# Reading a minibinder interface against a UPF0122 protein

The starting design is an 89-residue minibinder that rests its first and fourth helices against the target, UPF0122 protein SAMN03080599_00466 from Acidaminobacter. The structures are computed, and every change in binding is a prediction, not a measurement.

Target: MFDKKIKLGTMFEFYGQLLTEKQQEILEDYCILDLSFGEISEELGISRQAVYDTIKRAEKQLDQYEDKLGMAARFEQREKAIRHLVDGMREIDVKISEEAEASELHERISELIREASDILE

Starting binder: SSFEIYQRALQIANMAQQKLADDEEMQAGLEEFIEELKAAKDPYGEIDADKLDEAIENFIEFLEERLEETDDEKLKRLLKKLIKVFKQN

This is the structural model for those sequences.
């Protein structure tokens, strides 16, 4: 999959603070700021090979953390569950809106949708 | 796309907030930037491209002013990097 960088960025969001400061700076540049190896090499005054080696080592460490802790997997599972609930509540709200005298129920369900959607953000 | 630019800008702003937690002036500028970014997104999830561009331009101006004011070399390096990144998009 060509999305290896996206996965690395996700793992970095969960576990990046467990890496050394040098690894964090390089991954911030690479994953968040989207700098090339050449740009990172120039900025930090190290070789392109050193940039690559640092990223590869950090990737392996981040994968090991996820293997043991599963935070990203649990987060994704929780997001999917909440999104399913929001979708269900929106379907109910559509039916409520078809009834002229259901404004109180609409206000209640709209508030629940807003609260659940805030969690997803 | 505008949504991709929005998401990336917010991600960068959050990273900068963490790195500069003790810099009150940067925190104020970052908070204003984040508020302007979120104001560019309507309740239906659509991004107003003009508001997004304005938010980014305002933040670039803030970064440039901060760059001229500070004598902290670490902060200068970060500010130059951020200005470059936002001007490319």
């Amino acid at each position: 999959m060509f999305d290896k960088k996206i996965k690395l960025g996700t793992m970095f969001e969960f576990y990046g603070q467990l890496l050394t400061e040098k690894q964090q700076e390089i991954l911030e540049d690479y994953c968040i700021l989207d700098l090339s190896f050449g740009e990172i090499s120039e900025e930090l005054g190290i070789s392109r090979q050193a940039v690559y080696d640092t990223i590869k080592r950090a990737e392996k460490q981040l994968d090991q953390y996820e293997d043991k802790l599963g935070m990203a997997a649990r987060f994704e599972q929780r997001e999917k569950a909440i999104r399913h609930l929001v979708d269900g509540m929106r379907e109910i709200d559509v039916k409520i809106s078809e009834e002229a005298e259901a404004s109180e129920l609409h206000e209640r369900i709209s508030e629940l949708i807003r609260e659940a959607s805030d969690i997803l953000e | 796309s505008s949504f991709e630019i929005y998401q990336r800008a917010l991600q960068i702003a959050n990273m900068a907030q963490q790195k500069l937690a003790d810099d009150e002036e940067m925190q104020a500028g970052l908070e204003e930037f984040i508020e302007e970014l979120k104001a560019a997104k309507d309740p239906y999830g659509e991004i107003d491209a003009d508001k997004l561009d304005e938010a980014i331009e305002n933040f670039i101006e803030f970064l440039e002013e901060r760059l001229e004011e500070t004598d902290d070399e670490k902060l200068k390096r970060l500010l130059k990097k951020l200005i470059k990144v936002f001007k490319q998009n």

On the binder's first helix, Gln11, Ile12 and Met15 cover a patch formed by target Glu28, Ile32 and Leu33. Binder Arg8 hydrogen-bonds to the backbone of that leucine, Gln11 hydrogen-bonds to target Glu13, and Lys19 pairs with target Glu28. On the fourth helix, Val85 meets target Leu33, while Lys81 and Lys84 form salt bridges to target Asp29 and Glu39 respectively.

Each variant edits the incumbent, meaning the best binder so far, and is compared with it.

## The first and fourth helices

Arginine in place of Asn14, together with alanine in place of Leu82, is expected to improve binding. Asn14 has no stable partner, whereas the longer, positive arginine bridges to target Glu13 and Glu121. Position 82 only grazes target Leu33 either way. Binder Arg8 and Gln11 lose their hydrogen bonds, while Gln11 and Met15 gain packing. The salt bridges are the likelier cause, though neither edit is tested alone. Both carry forward.

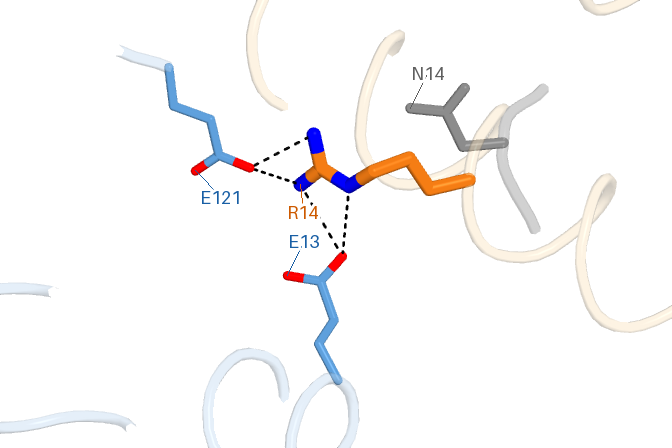
Arginine in place of Asn14 near target Glu13 and Glu121, with the old side chain gray, the new one orange and target residues blue. Dashes in these pictures mark polar contacts in a single prediction; the discussion ignores those that don't recur across predictions.

The predicted consequence of methionine in place of Lys19, plus arginine in place of Lys84, is greatly weakened binding. The lysines pair with target Glu28 and Glu39 respectively, and the variant has no reliable bound arrangement. Methionine cannot form a salt bridge, while arginine keeps the charge, so suspicion falls on position 19. The incumbent stays.

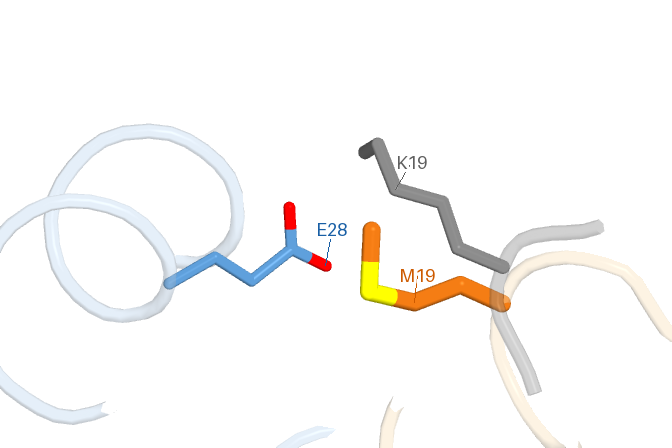
Methionine in place of Lys19, beside target Glu28.

What glutamine in place of Glu4 and arginine in place of Lys81 do to modelled binding is weaken it sharply. Glu4 has no steady contact, but Lys81 lies across target Leu33 and Leu35 and pairs with target Asp29 and Glu43. Arginine's broader tip may fit that site poorly, although the variant's placement is too uncertain to check. Neither edit is kept.

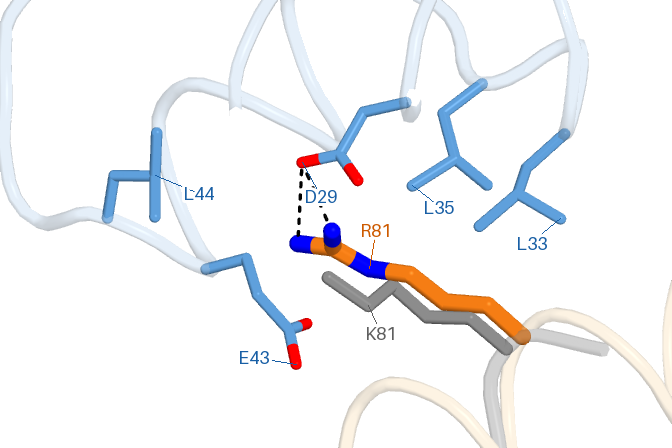
Arginine in place of Lys81, among target Asp29, Leu33, Leu35, Glu43 and Leu44.

## The loop after the second helix

Against the incumbent, the variant with proline in place of Lys41 and serine in place of Pro43 ranks far lower for predicted binding. Lys41 hydrogen-bonds to the backbone of target Glu121, and Pro43 packs against target Arg114 while its backbone bonds to target Ser117. No convincing complex emerges after the edits. Proline restricts backbone geometry, so moving it could reshape the loop. Both edits are dropped.

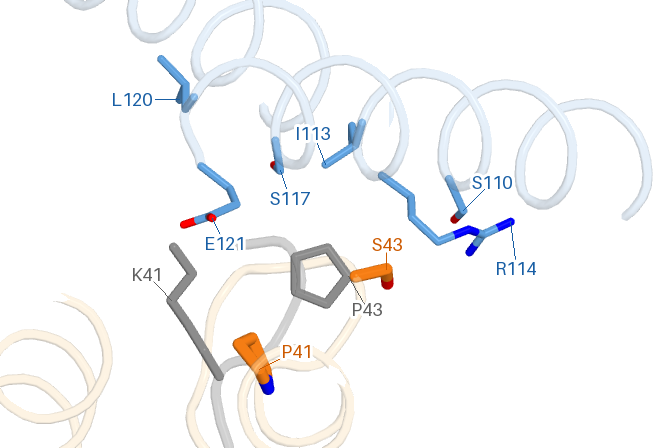
Proline in place of Lys41 and serine in place of Pro43, near target Arg114, Ser117 and Glu121.

Aspartate in place of both Pro43 and Tyr44 is expected to weaken binding severely. The proline's contacts go, as does the tyrosine's packing against target Arg90 and Ile113, and neither aspartate finds a lasting partner. Binder Arg14 also loses its salt bridges, which suggests a disturbance reaching beyond the loop. The incumbent holds.

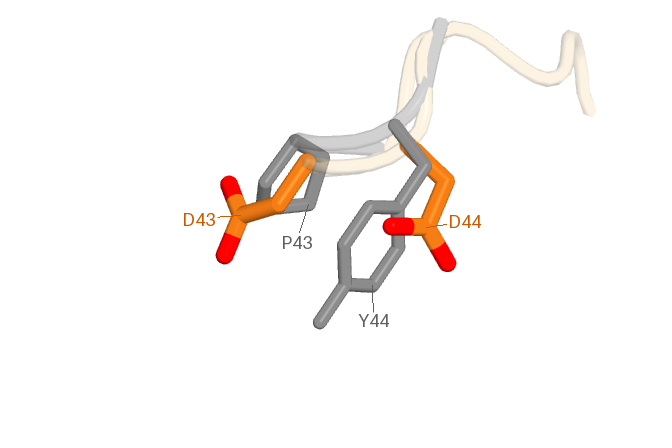
Aspartate in place of Pro43 and Tyr44, with the old binder laid onto the new pose.

## Along the first helix

With methionine in place of Lys19 as the only edit, the computed consequence is much weaker binding. The lysine both packs against target Glu28 and pairs with its charge, and without it the binder cannot be placed with confidence. Methionine is similarly long, so the missing charge is the probable reason. This edit alone could account for the earlier loss alongside Arg84. Lys19 stays.

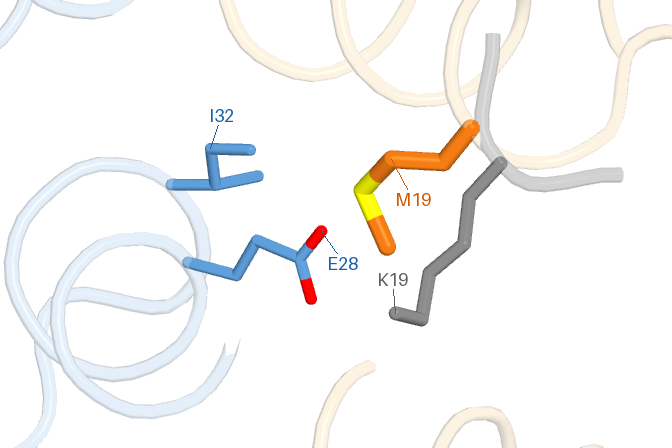
Methionine in place of Lys19, with target Glu28 and Ile32.

The predicted effect of arginine in place of Gln18 is to strengthen binding. The glutamine just brushes target Gln17, and the arginine brushes target Phe12 and Glu28 as well. Such faint contacts do not explain the gain, though extra positive charge near an acidic surface may help. This becomes the incumbent.

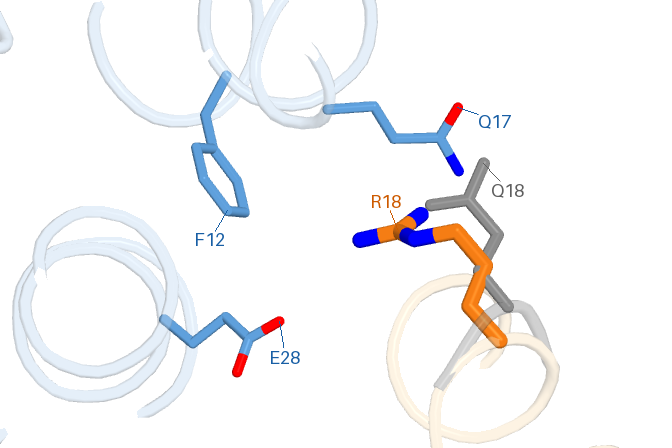
Arginine in place of Gln18, near target Phe12, Gln17 and Glu28.

The variant with histidine in place of Arg8 and leucine in place of Gln11 ranks about level with the incumbent for modelled binding. Arg8 only skims the target here, whereas histidine hydrogen-bonds to the backbone of target Ile32. Leucine keeps the glutamine's packing on target Glu13 but loses that on Ile32, and binder Arg18 gains a salt bridge to Glu13. The changes may cancel, and neither edit is adopted.

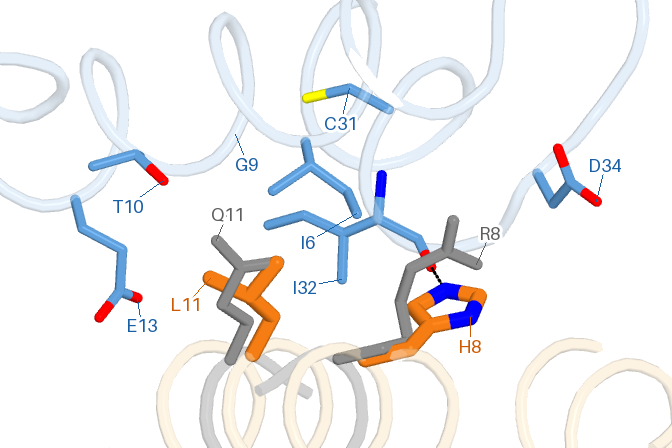
Histidine in place of Arg8 and leucine in place of Gln11, near target Glu13, Ile32 and Asp34.

## The loop and its partners on the first helix

Serine in place of Asp42, with isoleucine in place of Tyr44, is expected to weaken binding. Position 42 has no steady contact in either form. The tyrosine lies against target Val86, Arg90 and Ile113, while the shorter isoleucine scarcely reaches Arg90. Losing that packing with nothing in return is a plausible cause. The incumbent is unchanged.

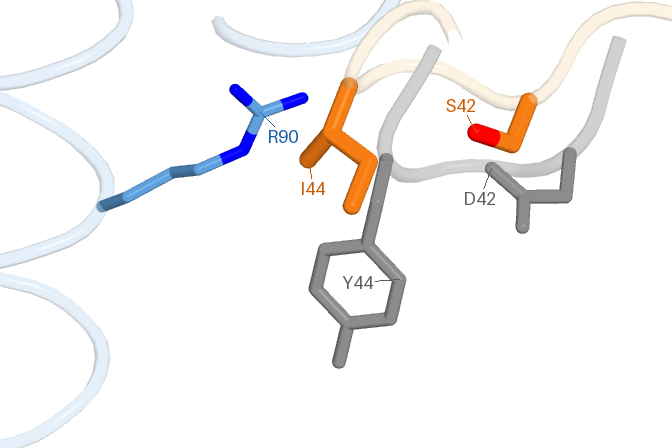
Isoleucine in place of Tyr44 and serine in place of Asp42 near target Arg90, with the old binder laid onto the new pose.

The predicted consequence of glutamine in place of Met15 and methionine in place of Tyr44 is a large drop in binding. Met15 packs against target Glu28, Ile32 and Leu33, a largely greasy spot that should suit polar glutamine less well. The loop also gives up its aromatic ring. With no dependable model of the complex, the blame cannot be divided, and both edits are discarded.

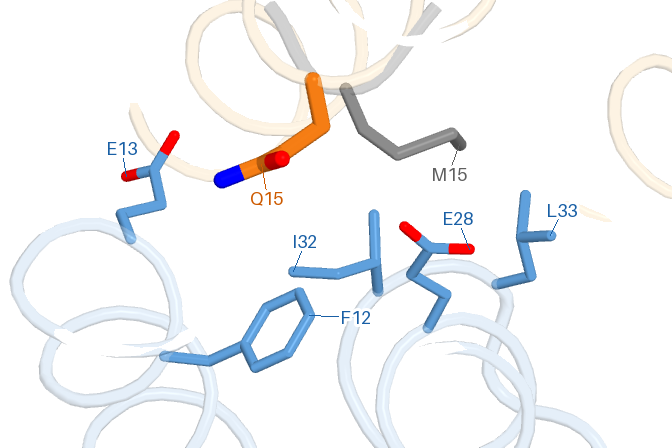
Glutamine in place of Met15 near target Glu28, Ile32 and Leu33, with the variant laid onto the earlier design's pose.

What histidine in place of Arg8 and aspartate in place of Tyr44 do to computed binding is leave it roughly as is. Histidine again bonds to the backbone of target Ile32. The aspartate loses the packing on target Val86 and Ile113, but it packs against target Arg90, salt-bridges to it and bonds to its backbone. Charge pairing apparently can stand in for the ring. That hints that replacing Pro43 hurt the double-aspartate variant, although other positions differ too. The incumbent remains.

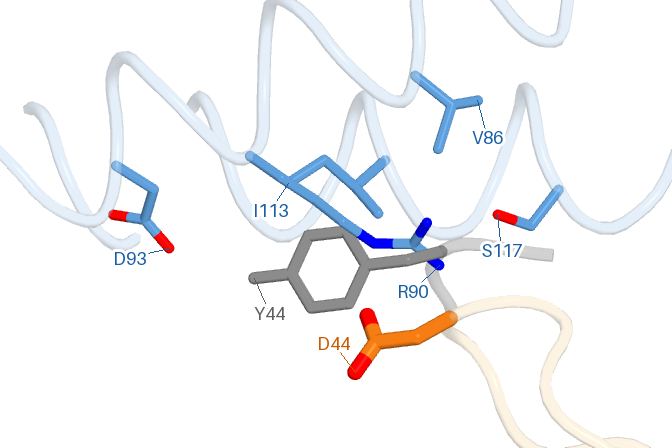
Aspartate in place of Tyr44, near target Val86, Arg90 and Ile113.

## The start of the first helix, and the second helix

Compared with the incumbent, the variant with aspartate in place of Glu4 and isoleucine in place of Gln7 ranks higher for predicted binding. Neither original residue holds a contact. Ile7 now packs against target Glu121, and Asp4 against target Ile6, despite sitting near the like charge of target Asp3. Binder Gln11 gains packing on target Gly9 and hydrogen bonds to target Thr10 and the Ile6 backbone. The helix seems to seat more snugly, and the edits carry forward together.

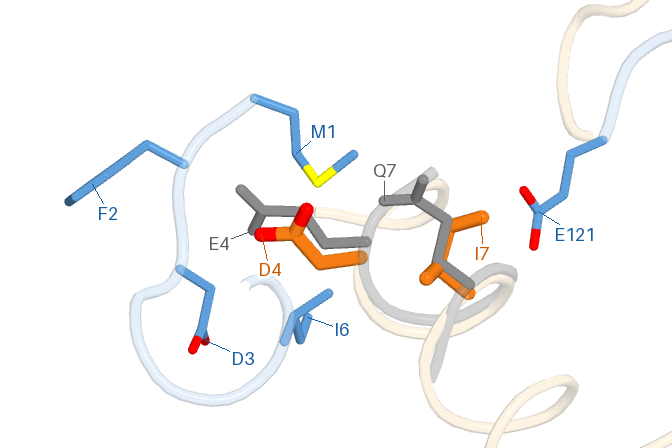
Aspartate in place of Glu4 and isoleucine in place of Gln7, near target Asp3, Ile6 and Glu121.

Glutamate in place of Lys38, on the second helix, is expected to weaken binding. Neither side chain steadily touches the target. Yet binder Tyr6 and Ile7 come off target Glu121, and Gln11 comes off target Ile32, while Tyr44 gains packing on target Val86. The effect looks indirect, perhaps through reversing a charge near an acidic partner. Lys38 is retained.

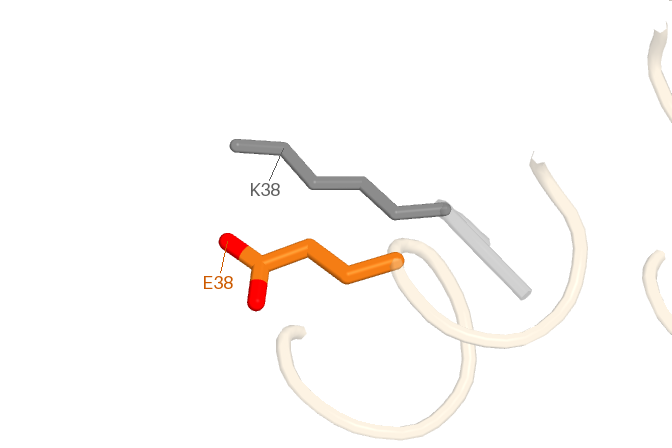
Glutamate in place of Lys38, with no target residue close enough to be drawn.

## The binding face of the first helix

The modelled consequence of phenylalanine in place of Arg14 and isoleucine in place of Leu78 is far weaker binding. Leu78 hardly meets target Leu33, whereas Arg14 bridges target Glu13 and Glu121, which an uncharged ring cannot do. That is the likelier problem, but the variant has no trustworthy placement and the edits are not separated. The incumbent stands.

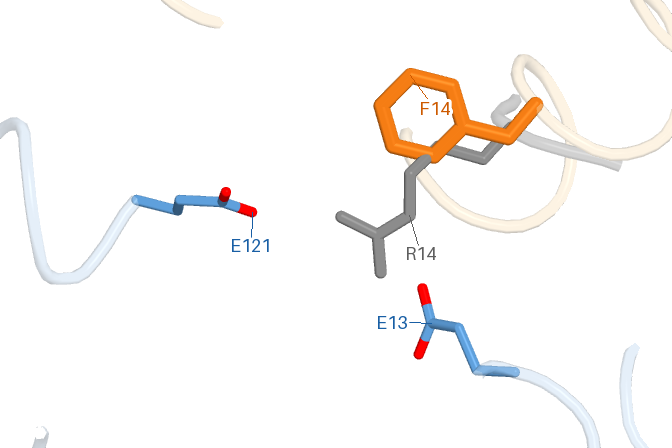
Phenylalanine in place of Arg14, beside target Glu13 and Glu121.

The predicted effect of alanine in place of Ile12 and isoleucine in place of Met15 is to weaken binding greatly. Both original residues pack against target Ile32, and Met15 also reaches target Glu28 and Leu33. The binder's position becomes uncertain. Alanine removes bulk, and branched isoleucine lacks methionine's flexible reach, so staying hydrophobic may not be enough. Neither edit is kept.

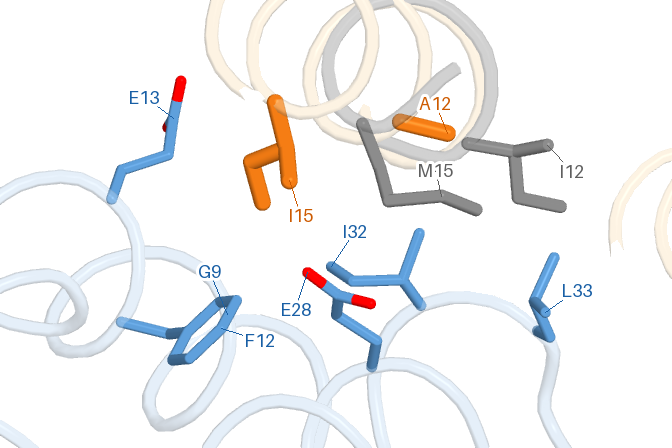
Alanine in place of Ile12 and isoleucine in place of Met15, near target Glu28, Ile32 and Leu33.

Set against the incumbent, the variant with only histidine in place of Arg8 ranks about equally for computed binding. By now the arginine forms salt bridges to target Asp3 and Asp34. Histidine trades these for packing on target Phe2 and a hydrogen bond to the Ile32 backbone, while binder Lys19 loses its packing on target Glu28. It looks like an even exchange, and Arg8 stays.

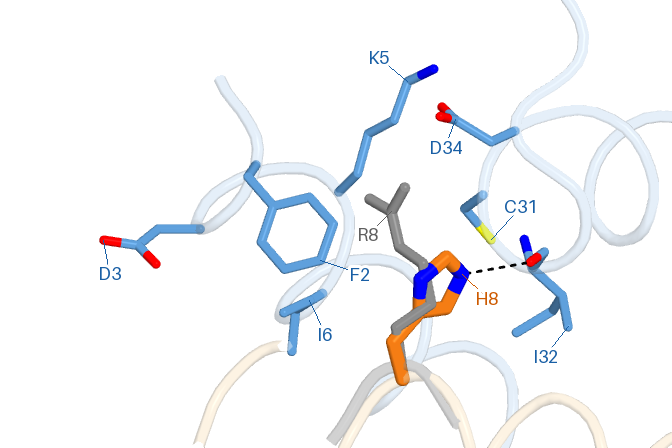
Histidine in place of Arg8, near target Phe2, Asp3, Ile32 and Asp34.

## What the target wants

The best design carries Asp4, Ile7, Arg14, Arg18 and Ala82. It ranks far above the start for predicted binding, and its modelled interface is confident.

Final binder: SSFDIYIRALQIARMAQRKLADDEEMQAGLEEFIEELKAAKDPYGEIDADKLDEAIENFIEFLEERLEETDDEKLKRLLKKAIKVFKQN

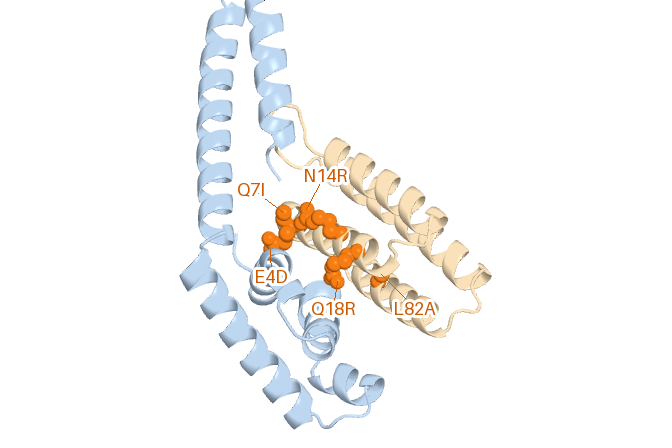
The final complex, with the target pale blue, the binder pale orange and side chains that differ from the start as orange spheres.

The predictions favor a hydrophobic center surrounded by positive charge. Binder Ile12, Met15 and Val85 cover target Ile32 and Leu33. Around them, Arg14 pairs with target Glu13 and Glu121, Lys19 with Glu28, Lys81 with Asp29 and Glu43, and Lys84 with Glu39. Single edits support lysine at 19 and 38 and arginine at 18. The case for the other positions rests on paired edits or contacts alone.

The predictions also favor Asp4 with Ile7, and a loop that keeps Lys41 and Pro43 against the end of the target chain. Position 44 appears to need a firm hold on target Arg90, from a tyrosine ring or an aspartate's charge, while position 8 accepts arginine or histidine.

They argue against removing positive charges that face the target's acids, shortening the central hydrophobic side chains or making them polar, and moving the loop's proline. Even a conservative swap, such as arginine in place of Lys81, deserves caution in a closely fitted site.